Mutating a minibinder against a Hydrogenophaga tautomerase family protein

The target is a tautomerase family protein from Hydrogenophaga, possibly a single domain of it. The binder is an 83-residue design with three helices and a looped tail.

Target sequence: MPIIKFHVPDHPADDQALAQMADRIHEVCVGALQAQPDAIQLLIVPSRVLCGQPVYIEVLYREQPHRNAPVMAQLMQVLAAQSQAVFGATPRIRCIAVDQRLLHALH

Starting binder: SEREERQARLILARWQALSLFATAVDLARQALRESRRSMGSEEYEAARFRLDEMERILAPIRRYLRREARRNPAFRELTRDND

The two are predicted to dock like this:
Amino acid sequence: MPIIKFHVPDHPADDQALAQMADRIHEVCVGALQAQPDAIQLLIVPSRVLCGQPVYIEVLYREQPHRNAPVMAQLMQVLAAQSQAVFGATPRIRCIAVDQRLLHALH
Amino acid sequence: SEREERQARLILARWQALSLFATAVDLARQALRESRRSMGSEEYEAARFRLDEMERILAPIRRYLRREARRNPAFRELTRDND
């Protein structure tokens, strides 16, 4: 973690734009969240939107004292900017903190 | 080693600074977008071009920091317990 999922309706993907977006999001995850570079996962999840905003972004991250409201606001600003740049849409963003004592994981 | 640990902290600090600068560029682009209706089209396009230039500069710096982090075994250890 962090795991970041962009739920996006049918959108022709420009591979260079997606690579640049991944680069920018990876950079902010290390710079703001101090994430381990190899623990960052970014996914595009195709969706069929029945109601609500077309782009939905979900962030799962481990709770840490330094991952406070200003840090998460910086991440959400980057995610919103990238959604606008790549998909032309303001996203709905939800960041969900996971207590590491409750997380069961295979690495 | 203590030298590798100090270098890892410096790499992380530089990465944090880069991320803050890149975030400021994002905010400036948003402000520019919101101002589009009150700007002349030449003024808007000139400002947008300058922001695109700033984005272009950031890419090689990101590549440099990733390379330096990969070269330093202490960098992985510095962030390991965060995730």
């Amino acid at each position: 973690m962090p795991i970041i999922k962009f739920h996006v309706p049918d959108h022709p993907a420009d591979d260079q734009a997606l690579a640049q977006m991944a680069d920018r999001i990876h950079e902010v995850c290390v710079g703001a969240l101090q994430a381990q570079p190899d623990a960052i996962q970014l996914l595009i999840v195709p969706s069929r939107v029945l109601c609500g905003q077309p782009v939905y972004i979900e962030v799962l991250y481990r709770e840490q004292p330094h991952r406070n409201a200003p840090v998460m606001a910086q991440l959400m600003q980057v995610l919103a900017a990238q959604s606008q740049a790549v998909f032309g849409a303001t996203p709905r963003i939800r960041c969900i903190a996971v207590d590491q004592r409750l997380l069961h994981a295979l690495h | 080693s203590e030298r590798e640990e100090r270098q890892a902290r410096l790499i992380l600090a530089r990465w944090q600074a880069l991320s803050l600068f890149a975030t400021a560029v994002d905010l400036a682009r948003q402000a520019l977008r919101e101002s589009r209706r009150s700007m002349g089209s030449e003024e808007y396009e000139a400002a947008r071009f300058r922001l695109d230039e700033m984005e272009r500069i950031l890419a090689p710096i990101r590549r440099y920091l990733r390379r330096e982090a990969r070269r330093n075994p202490a960098f992985r250890e510095l962030t390991r317990d965060n995730d």

The site spans the target's helical stretches around Asp23 to Ala32 and Gln74 to Ala85, plus nearby loops. All structures and binding outcomes here come from computation, not measurement. Mutations are always in the binder, and each design is compared with the parent sequence, the best one so far.

1. Is the L18P, T23Y variant going to bind the target worse? Result: Yes, it is predicted to bind worse. Both mutations lie in helix 1. Pro18 still rests on the target's Glu27, while Tyr23 trades threonine's hydrogen bonds to the target's Arg24 and Gln74 for packing on Gln77, Val78 and Ala81. The lost bonds could be responsible, as could proline's tendency to disrupt helices.

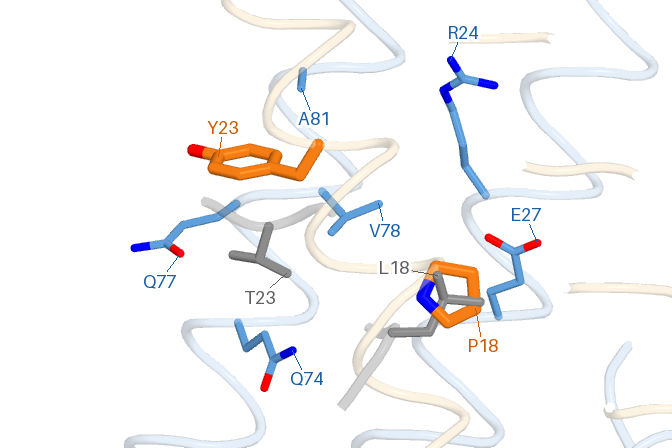
T23Y and L18P near the target's Arg24, Glu27 and Gln74, with old side chains gray, new ones orange and target residues blue. Throughout, dashed lines are the polar contacts of just the one model drawn; the text counts only contacts that most of the models share.

2. Does the L18Y, L27A variant represent an improvement in binding? Result: No, a predicted regression. In helix 1, Tyr18 adds a hydrogen bond to the target's Glu27, but Ala27 hardly reaches the target's Gln77, which leucine covered. The binder's Trp15 and Arg62 also lose some packing. These losses may outweigh the new bond.

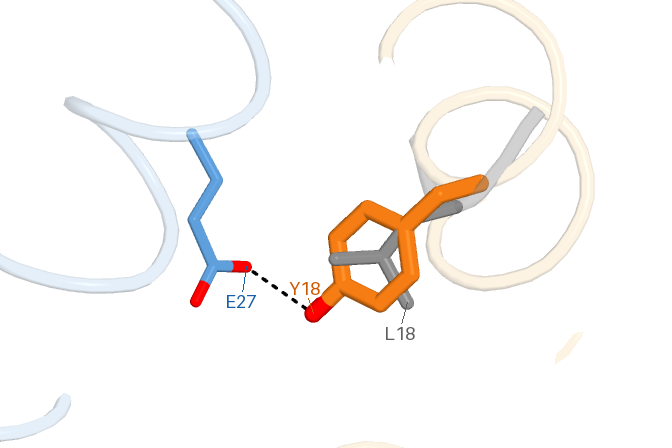
L18Y beside the target's Glu27.

3. Up, down, or flat: how does the W15L, R66F variant affect binding? Result: Up, in the prediction. Leu15 in helix 1 gives up tryptophan's hold on the target's Glu27 and only grazes Val30 and Gly31. In helix 2, Arg66 had a salt bridge to the target's Asp23 and a hydrogen bond to His26; Phe66 instead lies against His26, Glu27 and Val30. A flat, nonpolar ring plausibly suits that patch, though neither mutation is tested alone. Both enter the parent sequence.

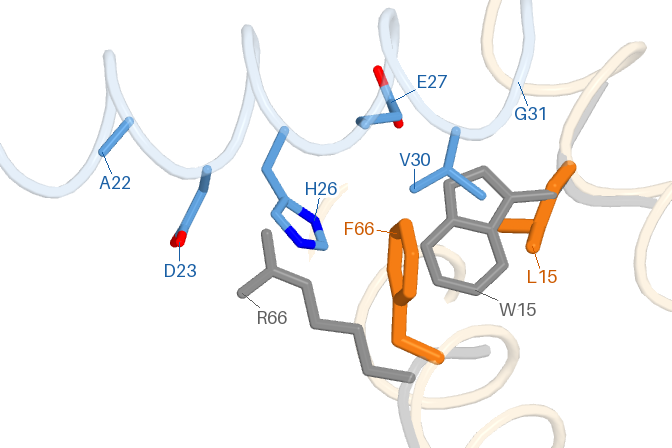
R66F and W15L with the target's Asp23, His26, Glu27 and Val30.

4. Will the Q30M variant bind the target worse? Result: No, the model expects it to bind better. Gln30 in helix 1 had no stable contact, whereas methionine settles on the target's Ala80 and Ala81. Its flexible, greasy side chain probably covers these small nonpolar residues better than an amide can. Q30M is carried forward.

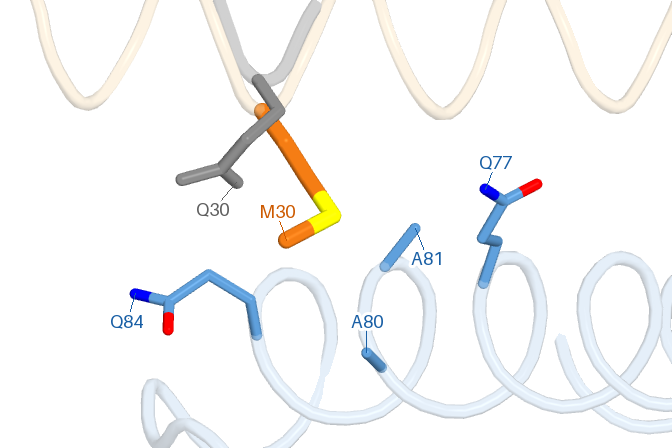
Q30M near the target's Ala80 and Ala81.

5. Is the S19D, F75W variant an improvement? Result: No, a large predicted regression. In the parent, Ser19 in helix 1 touches the target's Gly31 and hydrogen bonds with Arg24 and Gln74, while Phe75 in helix 3 rests on the target's Pro37. The variant cannot be placed on the target reliably, so there are no new contacts to explain the drop.

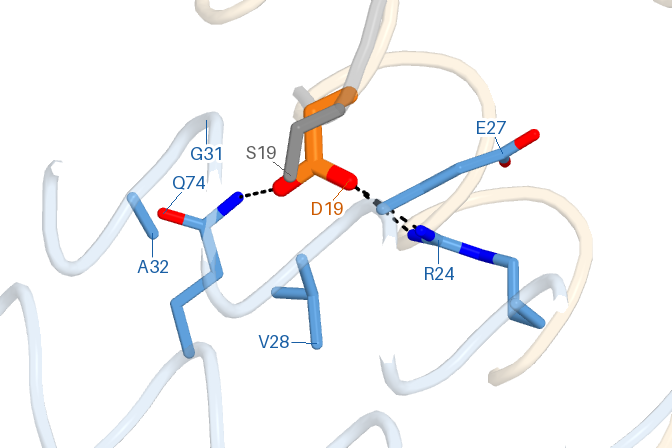
S19D among the target's Arg24, Glu27, Gly31 and Gln74.

6. Does the A22G, F66Y variant move binding up, down, or leave it flat? Result: Flat, as modelled. Gly22 in helix 1 swaps packing on the target's Arg24 for a backbone hydrogen bond to it. Tyr66 touches the target's His26, Glu27 and Val30 more lightly than phenylalanine did. Small gains by the binder's Gln16 and Ser19 may compensate. The parent sequence stays.

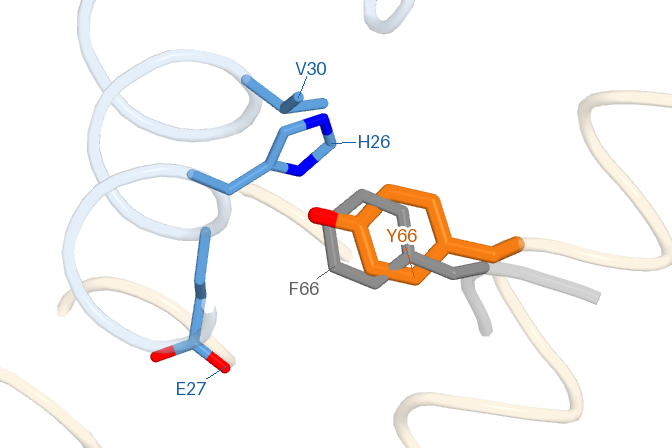
F66Y facing the target's His26, Glu27 and Val30.

7. Is the S19N, M30W variant going to bind worse? Result: Yes, far worse by prediction. Asn19 hydrogen bonds to the target's Arg24 but loses serine's bonds to Gln74. Trp30 finds no lasting contact where methionine covered the target's Ala80 and Ala81, and the binder's Thr23 and Asp26 lose packing too. Helix 1 seems to loosen from this target helix, and either mutation could be the cause.

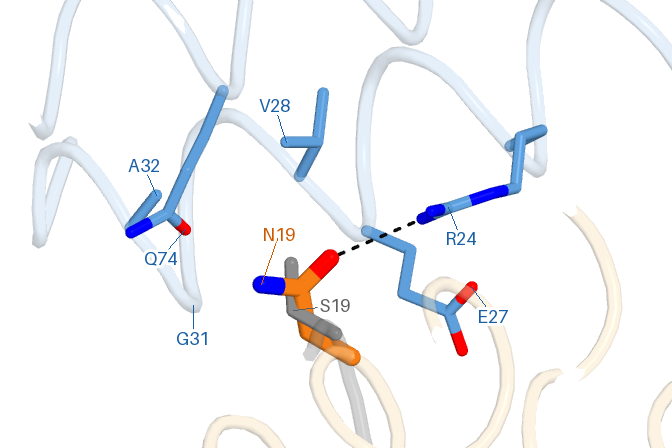
S19N with the target's Arg24, Val28, Gly31 and Gln74.

8. Does the R33E variant improve binding? Result: No; predicted binding is neither better nor worse. Arg33 in helix 1 leaned on the target's Gln84, and glutamate makes no consistent contact. Since even a charge reversal is tolerated, this position probably contributes little.

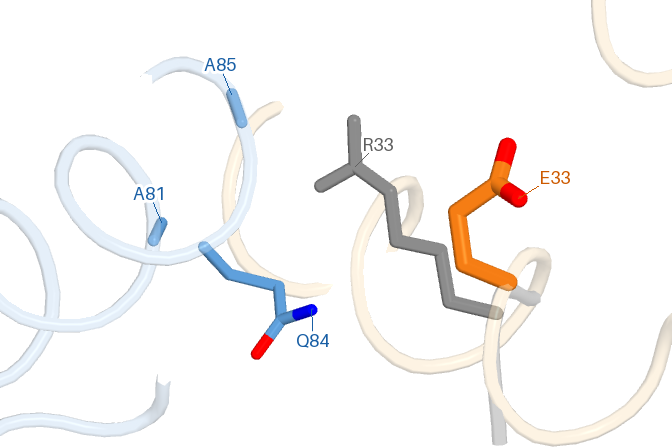
R33E near the target's Ala81, Gln84 and Ala85.

9. Up, down, or flat for the F66W, D81N variant? Result: Down, by computation. Trp66 keeps the target's His26 and Val30 but leaves Glu27 for Pro37. In the tail, Asn81 retains a backbone hydrogen bond to the target's Gln64 and adds one to Arg62. Meanwhile the binder's Ala22, Asp26 and Arg33 lose packing, so the bulkier ring may be shifting the fit, although D81N could also contribute.

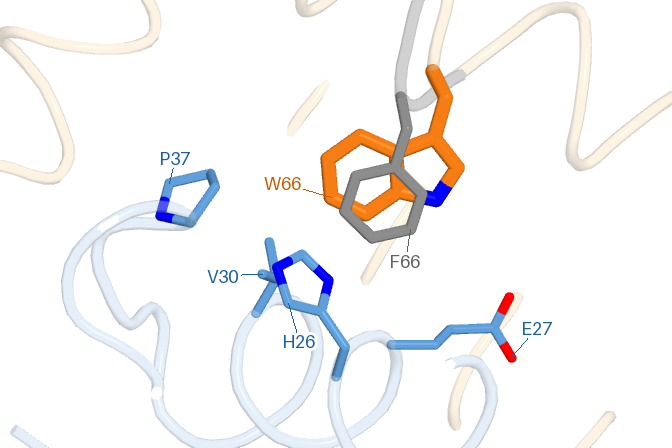
F66W with the target's His26, Glu27, Val30 and Pro37.

10. Will the A22G, D81K variant bind worse? Result: No, it is expected to bind about equally. Gly22 again makes a backbone hydrogen bond to the target's Arg24, and Lys81 keeps aspartate's bond to the target's Gln64. That bond uses the backbone, which may be why reversing the charge matters little here.

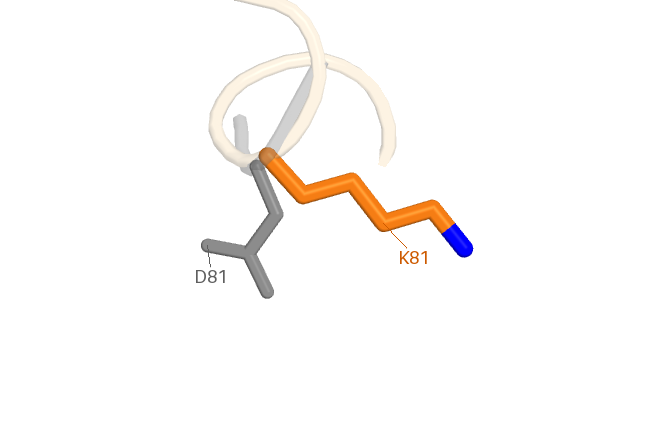
D81K, with no target residue close enough to be drawn.

11. Does the L18G, S19E variant represent an improvement? Result: No, predicted binding is about unchanged. Gly18 loses leucine's contact with the target's Glu27. Glu19 gives up the bonds to the target's Gln74 but packs on Val28 and Gly31 and forms a salt bridge with Arg24, despite sitting near the like-charged Glu27. Gains and losses may cancel; position 19 can evidently hold more than a small residue.

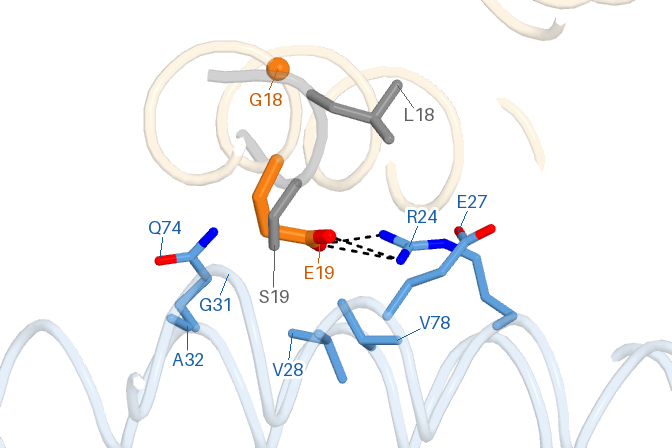
S19E and L18G with the target's Arg24, Glu27, Val28 and Gln74.

12. Up, down, or flat: what does the L58R, D83P variant do to binding? Result: Up, according to the model. Leu58 in helix 2 had no regular contact, while arginine forms a salt bridge with the target's Glu27, though close to the positive Arg24. At the tail's end, Asp83 touched the target's Met1, Ala35 and Ala39 and bonded with Gln36 and Arg67; proline merely brushes the target's Arg62. The new salt bridge is a plausible source of the gain, but the mutations are not separated. Both join the parent sequence.

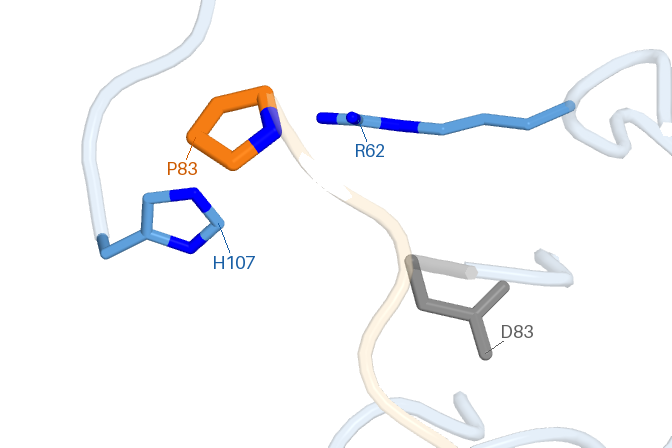
D83P near the target's Arg62 and His107, with the old binder laid onto the new pose.

13. Is the L27Y, F66M variant going to bind worse? Result: Yes, predicted binding is much worse. Tyr27 rests on the target's Gln77 just as leucine did. Met66, however, abandons the target's His26, Glu27 and Val30 for Pro37. Uncovering that patch is the likelier cause, though a cost from tyrosine cannot be excluded.

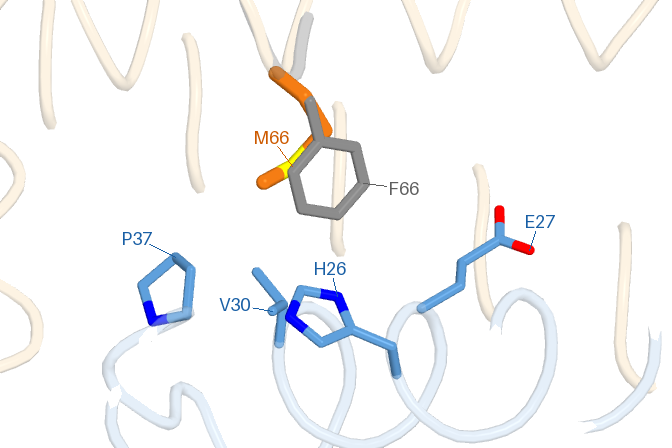
F66M with the target's His26, Glu27, Val30 and Pro37.

14. Is the L20A variant an improvement? Result: No, a steep regression in modelled binding. Leucine and alanine at this helix 1 position both only skim the target's Gln74. Yet the neighboring Ser19 loses its packing on the target's Val28 and its backbone hydrogen bond to Gln74. Leu20 may therefore act indirectly, holding the helix in place.

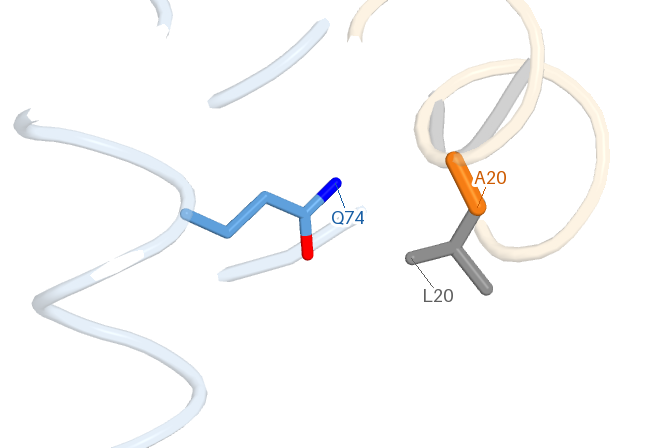
L20A beside the target's Gln74.

15. Does the R80L variant send binding up, down, or leave it flat? Result: Sharply down, in the prediction. Arg80 in the tail scarcely meets the target's Gln36, whereas leucine packs on the target's His66 and makes a backbone hydrogen bond with Gln34. The binder's Asp81 slips off the target's Arg62, and its Ser19 off Val28, but the contacts do not readily explain so large a drop.

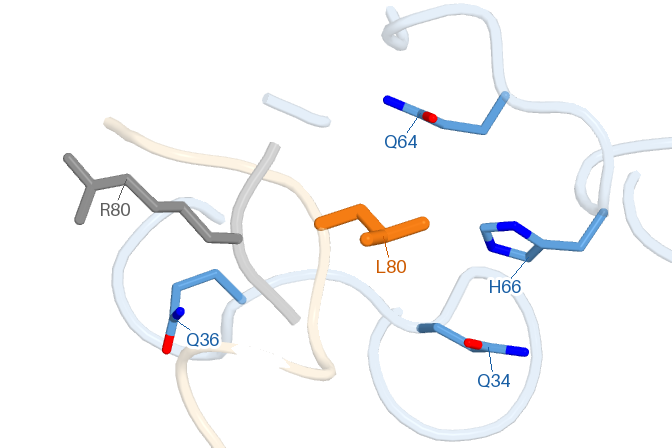
R80L among the target's Gln34, Gln36, Gln64 and His66.

16. Will the L20A, E55D variant bind the target worse? Result: Yes, far worse as computed. Ala20 again barely reaches the target's Gln74, and the binder's Ser19 suffers the same losses. In helix 2, Glu55 had a salt bridge with the target's Arg24, which the shorter aspartate does not keep. Because L20A alone causes a large predicted drop, the cost of E55D is unknown.

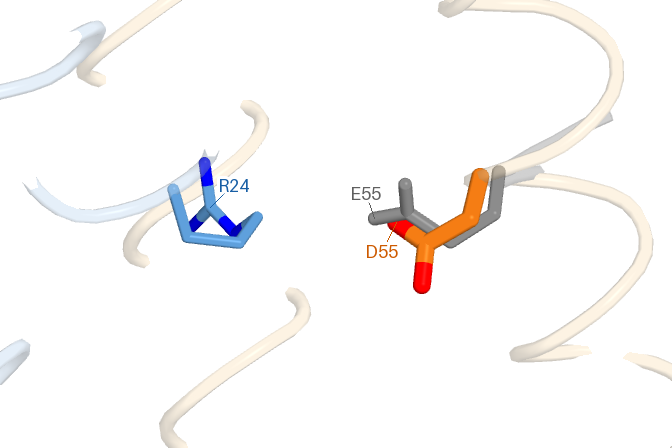
E55D near the target's Arg24.

The best sequence overall is design 12, carrying W15L, Q30M, L58R, R66F and D83P. It is predicted to bind far better than the start, with a confidently modelled interface.

Final binder: SEREERQARLILARLQALSLFATAVDLARMALRESRRSMGSEEYEAARFRLDEMERIRAPIRRYLFREARRNPAFRELTRDNP

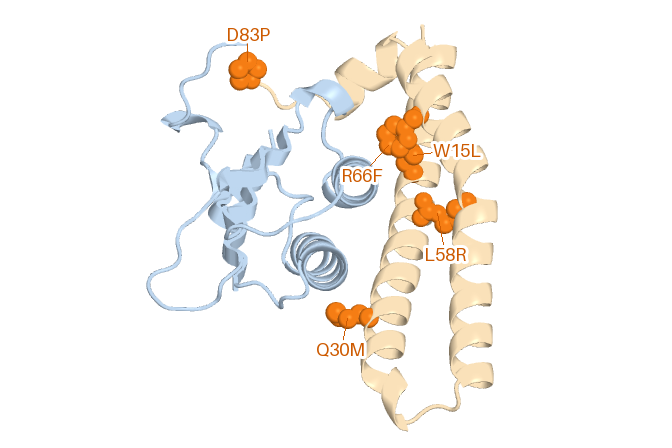
The final complex, with the target pale blue, the binder pale orange and side chains that differ from the start as orange spheres.

So what does this target want? The predictions favor nonpolar cover on two patches: methionine at binder position 30 against the target's Ala81 and its neighbors, and phenylalanine at 66 against His26, Glu27 and Val30, with tyrosine apparently tolerated. Between them, the favored design uses hydroxyl side chains, Ser19 and Thr23, to hydrogen bond with the target's Gln74. It also pairs charges: the binder's Asp26 and Glu55 meet the target's Arg24, and its Arg58 and Arg62 meet the target's Glu27.

The predictions argue most clearly against shrinking the binder's Leu20 to alanine or changing Arg80 to leucine, although neither original residue makes much contact. On the weaker evidence of paired mutations, they also disfavor proline at 18, aspartate or asparagine at 19, tyrosine at 23, alanine or tyrosine at 27, tryptophan at 30 or 75, and tryptophan or methionine at 66. Binder positions 22 and 33 look more forgiving.